# Reshaping a minibinder against 5-hydroxyisourate hydrolase

The surface in question is a set of strands and their adjoining loops on a Basidiomycota 5-hydroxyisourate hydrolase, drawn from near the start of the chain and from its C-terminal stretch. It mixes leucines and aromatic rings with small polar side chains. The minibinder has 88 residues.

Target sequence: MPPARPPQSPITCHVLDSTSGKPAPDMRIRLDRLNTTGFVLQSQGVTDNDGRCSTLLPPGTVLEVGIFKITFFTSEYFTKRGILSFYPFVEIPFEVKSAEEHYHIPCLLSPYSYTTYRGS

Starting binder: GGGSVFIATSANPKEALDTLAKFLFFTYDDPKEFEDFAEALASQMPPDARELFQELIDEIKNGKVDSLEELRKKFEEFYARVERRQQQ

A model of the two together, with the target as the first chain:
């Protein structure tokens, strides 16, 4: 019988950089959750060599429903690479509607544009 | 499932299509990410364009597109086919 699948981090992201045509490594990422006082820091991370960050929350963490936001520090990333860019950072809010679902937030990045969509 | 795609761009339509082709190509090695992105794009298309786009997606999935240059050419053909149908 195949082994049981290990638990996954409930929130993951993936950054692709159109200027290189490859993943965007070493990008700082921030996760916040909205409460009555505003967005409050939950976690920070850095994208790996595949442009992914899967460590924002421990695997198996039970999410609370509510509004979260991932911040991608894109200007910092492009500046280190000598590339002029427009956005100081990219913020992508999303709503967790089910604590049992996995939420994947891609950031398809160019210096003067970005694209996101709901991954799974 | 199916989802909205948010695109923040300053590019003209042809540059936007080229960027989308790049991103489809780069998500190709992760079938789940590829399918999620392709579905999100398709859901924003009128039915006639959606049918043509699905044909393109099927070609990519069947391994008939091996390079970004090939994918760009397929996207140009797709766009031309959509324009022709919309003129009729």

Nothing here comes from the bench: structures and changes in binding are all computed. Each variant is built on the running best, initially the starting design, and compared with it.

## F23I and T27M

Both replacements fall in the binder's first helix. The starting design cannot be placed reliably on the target, so neither F23 nor T27 has known partners. The predicted effect on binding is unfavorable. The variant's placement is just as uncertain, leaving no contacts to explain the loss, and the starting design stays.

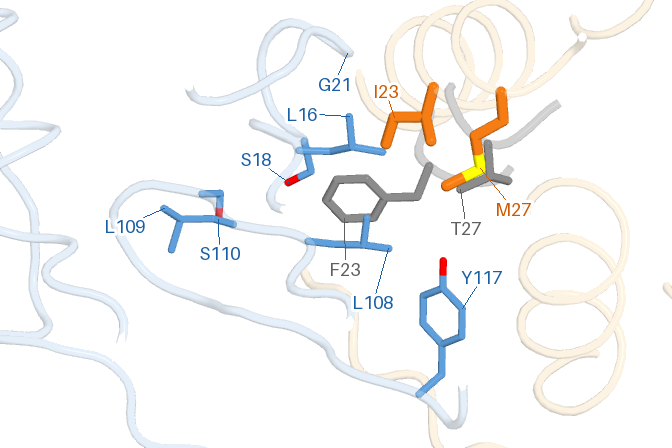
F23I and T27M near target L16, S18, L108 and L109, with old side chains in gray, new ones in orange and target residues in blue. Only one of the repeated predictions is pictured each time, with dashes for its possible hydrogen bonds; the text follows the consensus of the predictions, so the two can differ.

## T9D and F26L

T9D puts a charge in the binder's first strand, and F26L removes a ring from the first helix. Again the old contacts are unknown. Predicted affinity holds about steady. The binder still finds no definite position, so this says little about either site, and neither replacement is kept.

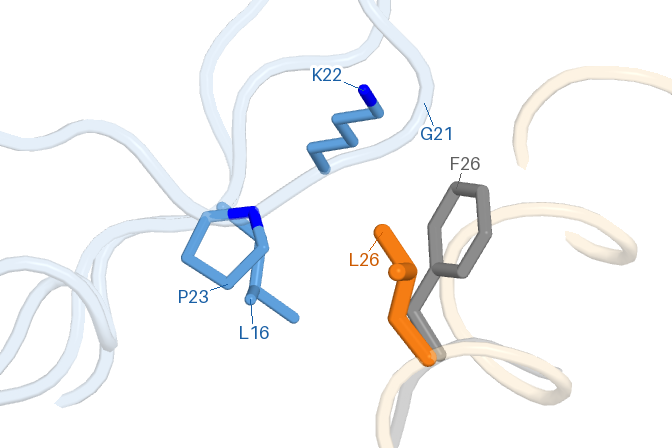
F26L with target L16, G21, K22 and P23.

## I7V and A8T

These neighbors in the first strand have no assignable partners yet. Together the replacements may make the binder more potent, by prediction, and both are carried forward.

A defined interface now appears. Binder V7 makes a backbone hydrogen bond with target T116, while binder T8 lies against target T115 and hydrogen-bonds to it. Threonine suits extended strands and offers a hydroxyl that alanine lacks, so it may help fix the strand pairing, though the two replacements are not tested separately.

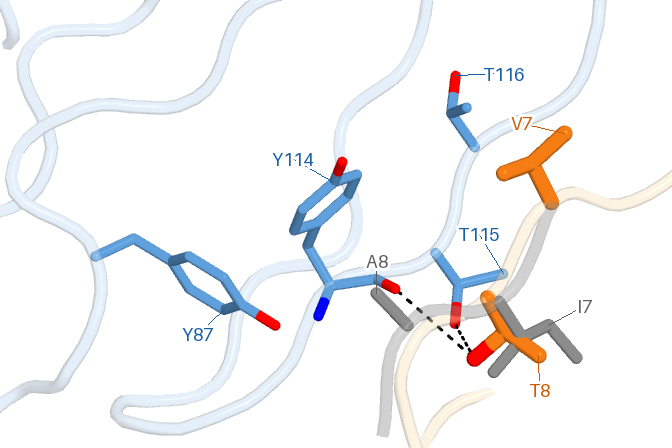
I7V and A8T with target Y87, Y114, T115 and T116.

## V7T and T9V

Binder V7 pairs with the backbone of target T116. Binder T9 rests against target Y87 and Y114, hydrogen-bonding to the former and to the backbone of the latter. The computed effect of swapping these side chains is unfavorable, and the variant is dropped.

The binder loses its defined position. Valine and threonine are nearly the same shape, so the location of the hydroxyl may matter here, but either replacement could be responsible.

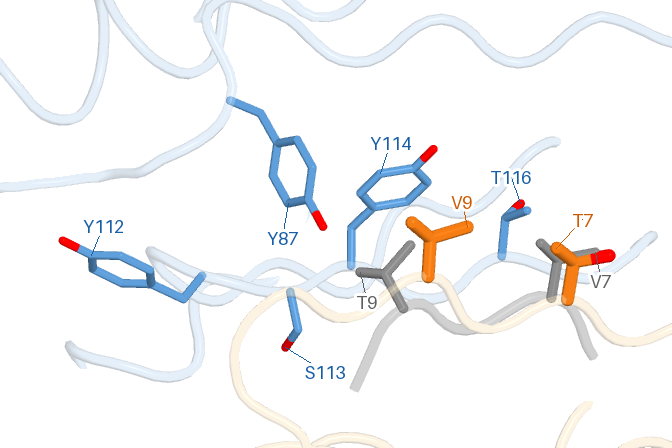
V7T and T9V with target Y87, Y114 and T116.

## S4P and F26M

Binder S4, in the opening loop, has no lasting partner, and binder F26 lies against target H14, L16 and P23. With both replaced, predicted affinity goes up sharply, and this becomes the running best.

Binder M26 keeps the ring's partners and also reaches target K22, while binder P4 only grazes target R118. Flexible methionine may follow this uneven patch better than phenylalanine, and proline may stiffen the loop. The modest contact changes do not tell us which matters more.

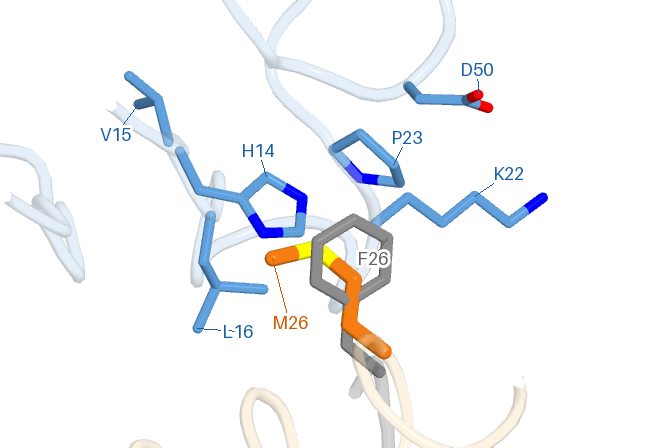
F26M with target H14, L16, K22 and P23.

## T9H and A11V

Binder T9 hydrogen-bonds to target Y87 and the Y114 backbone, while binder A11, just past the strand, holds nothing consistently. The pair is predicted to leave the binder much less potent and is set aside.

Binder H9 merely brushes target Y87 and S113, and V11 finds no partner. The backbone pairing with target Y114 goes, as does binder T8's hold on target T115. The strand seems to have slipped in this setting.

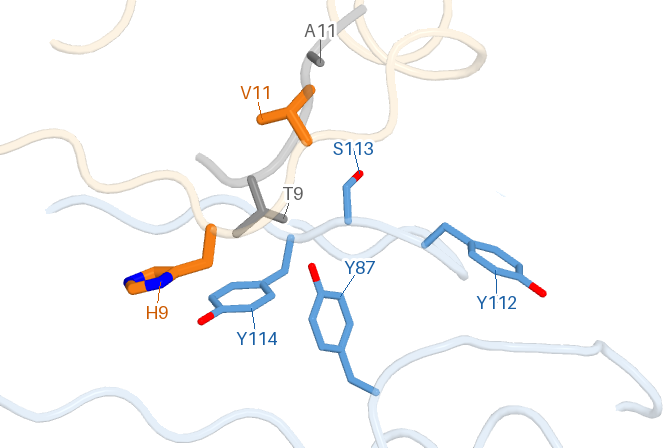
T9H and A11V with target Y87, Y112, S113 and Y114.

## P4M, K22E, E33I and D36Y

Binder P4 skims target R118, and binder K22 touches target L16 and G21 and bonds to the S18 backbone. In the second helix, E33 hydrogen-bonds to target H14 and H104 and forms a salt bridge with R52, while D36 bonds to target S120. The modelled effect on binding is strongly unfavorable, so none of these is kept.

No reliable placement survives. Reversing one charge and removing two carboxylates plausibly dismantles the polar side of the interface, but the blame cannot be divided.

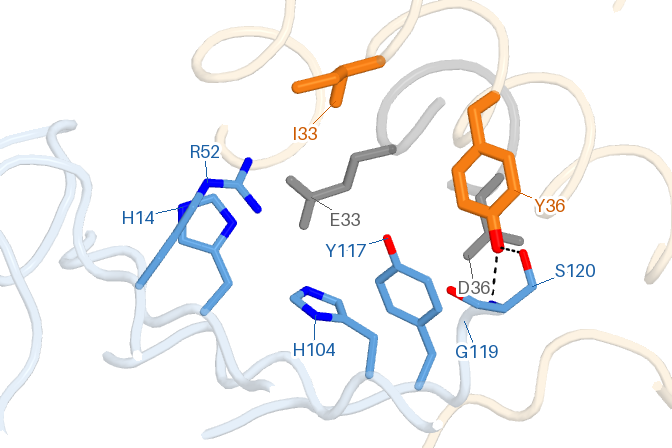
E33I and D36Y with target H14, R52, H104 and S120.

## T9H, A11V, T19D and T27M

Binder T9 again starts out bonded to target Y87 and Y114, and A11 has no partner. In the first helix, T19 bonds to target S18 and touches L108, while T27 just reaches target H14. Predicted affinity goes up, and all four replacements are carried forward.

This time binder H9 keeps the backbone pairing with target Y114, and V11 nestles against target F86 and Y112, pairing with the Y112 backbone. Binder D19 bonds to target S18 and S110, and M27 covers target L16 and L108.

Since T9H and A11V fared badly by themselves, one or both helix replacements evidently change their effect. Perhaps a better seated helix lets the strand pair along more of its length. T27M, too, was earlier part of a losing variant, so context matters.

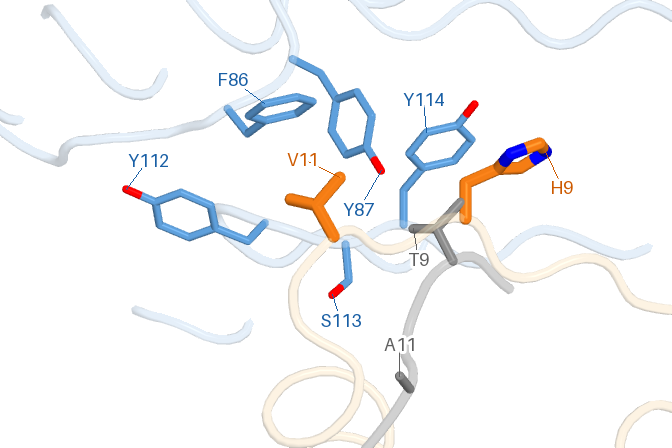
T9H and A11V with target F86, Y87, Y112, S113 and Y114.

## E15T and F37Y

Binder E15, in the first helix, lies against target S110 and Y112 and hydrogen-bonds to S113 and the backbone of Y112 and S113. Binder F37, in the second, covers target L108 and Y117. This variant is expected to be far less potent and is discarded.

Binder Y37 keeps the same partners, but T15 loses touch with the target, and binder S10 loses its bonds to target Y112 and S113. Threonine is probably too short to stand in for glutamate, although the added hydroxyl at 37 may also carry a cost.

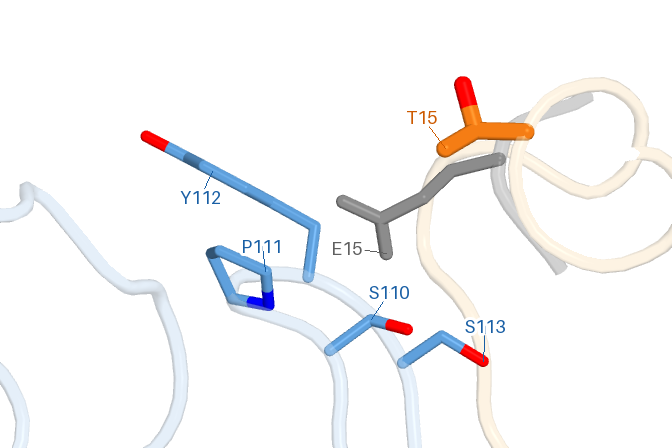
E15T with target S110, P111, Y112 and S113.

## F23Y and A40V

Binder F23 sits among target L16, S18, L108 and L109, and binder A40, in the second helix, touches target Y117. The predicted effect is strongly unfavorable, and the running best stands.

Binder Y23 gains hydrogen bonds to target S110 and the L108 backbone but gives up L16 and L109, and binder S10 loses bonds too. V40 still touches target Y117. Satisfying the new hydroxyl may pull the ring off its hydrophobic seat, though valine's extra bulk could contribute.

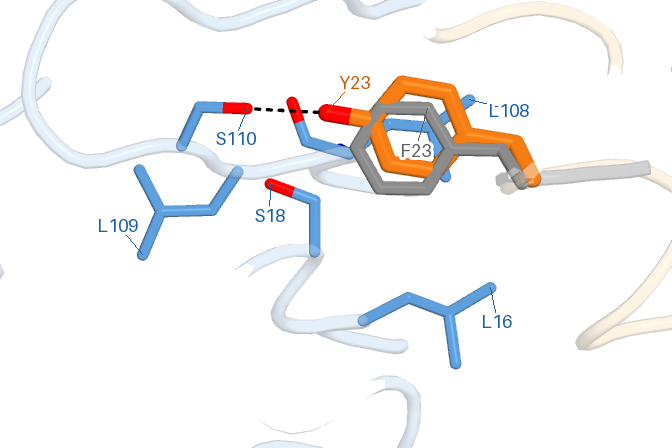
F23Y with target L16, S18, L108, L109 and S110.

## F6L and D66K

Binder F6, just before the strand, rests on target T115 and Y117, while D66 lies in a loop with no regular target contact. Computed affinity goes up, and both replacements join the running best.

Binder L6 has the same partners, and K66 still has none. Leucine might fit more comfortably, or the charge reversal might act indirectly, but the contacts do not explain the gain.

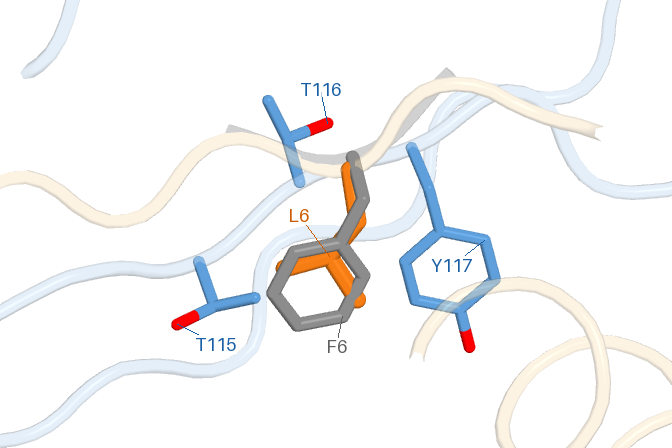
F6L with target T115, T116 and Y117.

## S10A and L20W

Binder S10 hydrogen-bonds to target S113 and the Y112 backbone, and through its own backbone to Y87. L20, in the first helix, makes no persistent contact. The pair is predicted to make the binder less potent and is not kept.

Binder A10 retains the bond to target Y87 but loses the others, and W20 only brushes target T115. Binder N12 and E15 also lose contacts around target Y112, suggesting that the serine hydroxyl helps organize this corner.

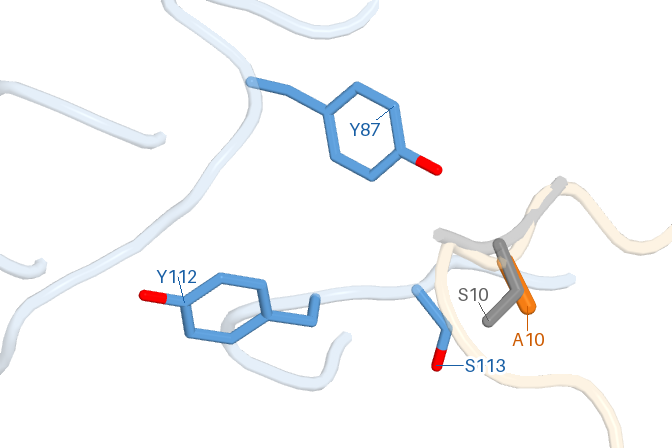
S10A with target Y87, Y112 and S113.

## S10A and D19L

Here binder S10, with its bonds to target Y87, Y112 and S113, is replaced alongside D19, which bonds to target S18 and S110. The computed effect on binding is strongly unfavorable, and the variant is dropped.

Binder A10 hardly reaches target S113, and L19 touches target S110 but cannot hydrogen-bond through its side chain. Removing both polar groups probably leaves this serine-rich region poorly satisfied.

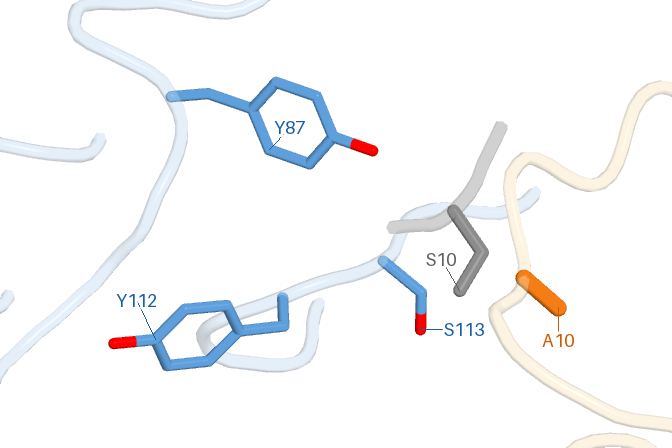
S10A beside target Y87, Y112 and S113.

## S10A and L71A

The same binder serine is now replaced together with L71, which sits in the fourth helix without a target partner. Predicted affinity falls steeply, so the running best is unchanged.

Binder A10 touches target S113 without any hydrogen bonds, and A71 remains out of contact. Trimming the leucine may weaken the binder's own fold. Still, every S10A variant loosens binder N12 and E15 from target Y112, which points to the missing hydroxyl as a shared cause.

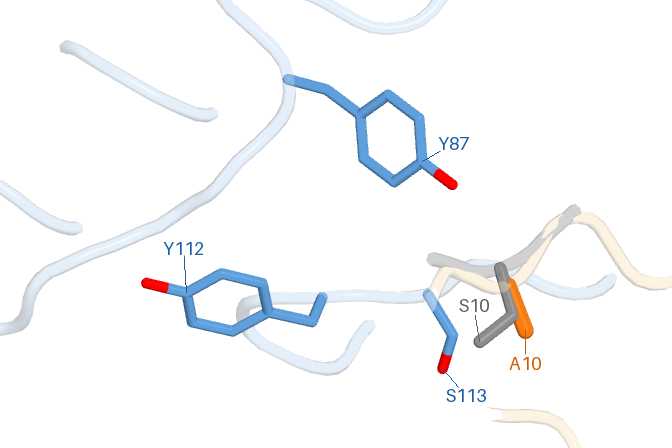
S10A shown with target Y87, Y112 and S113.

## E15A and K73Q

Binder E15 engages target S110, Y112 and S113, while K73, in the fourth helix, has no partner. By prediction the variant is less potent, and it is set aside.

Binder A15 keeps only a touch on target Y112, Q73 contacts nothing, and binder S10 loses its bond to target S113. As with threonine, a short side chain at 15 seems unable to sustain the network.

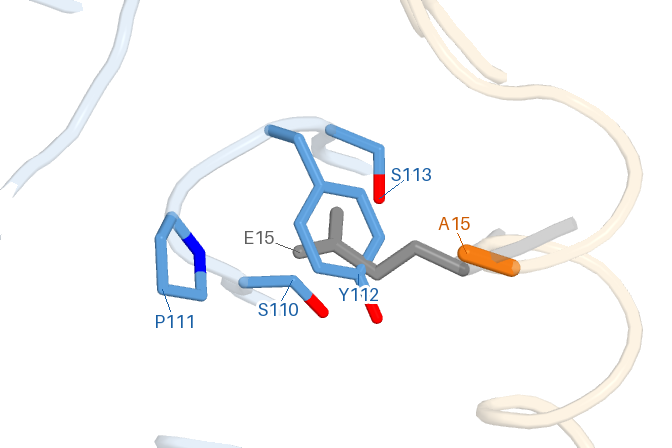
E15A with target S110, P111, Y112 and S113.

## H9V and F23H

Binder H9 pairs with target Y114, and binder F23 occupies the patch formed by target L16, S18, L108 and L109. The modelled effect is strongly unfavorable, and neither replacement is kept.

Both new residues retain those partners, and V9 even adds target Y87, yet binder S10 and E15 lose contacts. A polar imidazole among leucines is a plausible cost, although valine at 9 also appeared in an earlier loss.

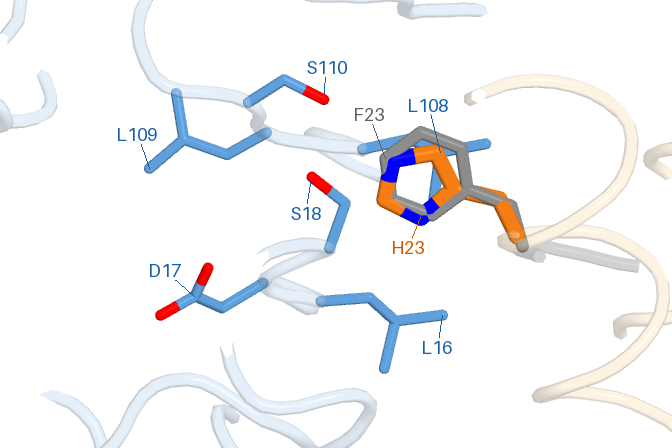
F23H with target L16, S18, L108 and L109.

## V11L and F23T

Binder V11 lies against target F86 and Y112, and F23 covers the leucine patch. Predicted affinity goes down sharply, and the variant is discarded.

Binder L11 loses its partners, T23 reaches only target L108, and binder S10 sheds its hydrogen bonds. Threonine is probably too small and polar for the patch, while leucine may be the wrong shape for the end of the strand.

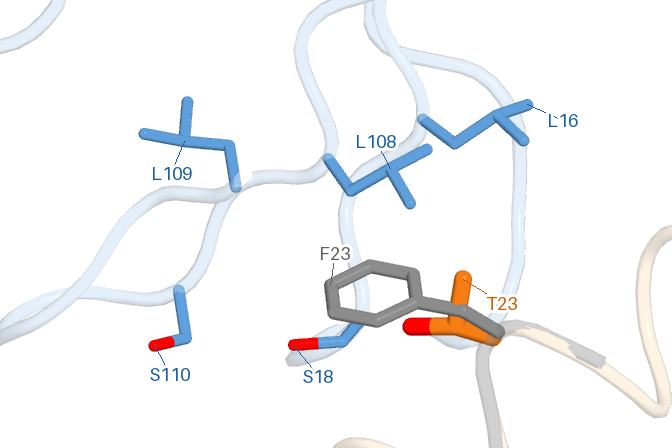
F23T with target L16, S18, L108, L109 and S110.

## The final design and the target's preferences

The best design overall is the one reached with F6L and D66K, which also carries S4P, I7V, A8T, T9H, A11V, T19D, F26M and T27M. It has a confidently modelled interface and far better predicted binding than the start.

Final binder: GGGPVLVTHSVNPKEALDDLAKFLFMMYDDPKEFEDFAEALASQMPPDARELFQELIDEIKNGKVKSLEELRKKFEEFYARVERRQQQ

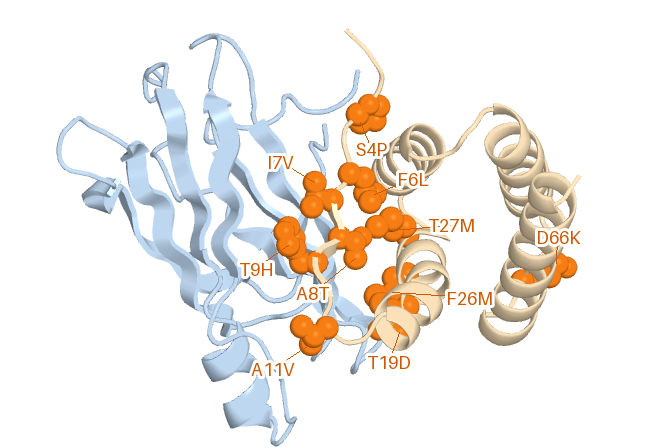
The final complex, with the target in pale blue, the binder in pale orange and side chains that differ from the start as orange spheres.

The predictions favor a binder strand paired along target Y112 to T116, through the backbones of binder V7, H9 and V11. Leucine at 6, threonine at 8 and a compact valine at 11 suit this edge, although the H9 and V11 pair helps only alongside the helix replacements at 19 and 27.

They also favor hydrophobic cover for target L16, L108 and L109, with phenylalanine at binder position 23 and methionines at 26 and 27. Beside it, binder S10, E15 and D19 supply a hydroxyl and carboxylates for target S18, S110, Y112 and S113. Farther along, binder F37 and A40 meet target Y117, and acidic D30, E33 and D36 meet target R52, H14 and S120, respectively.

Most replacements were tested in company, so individual preferences remain inferences. The predictions argue against removing the hydroxyl at 10, shortening the glutamate at 15, or trading the acidic contacts for hydrophobic ones. They also discourage smaller or more polar side chains at 23, even one that gains hydrogen bonds.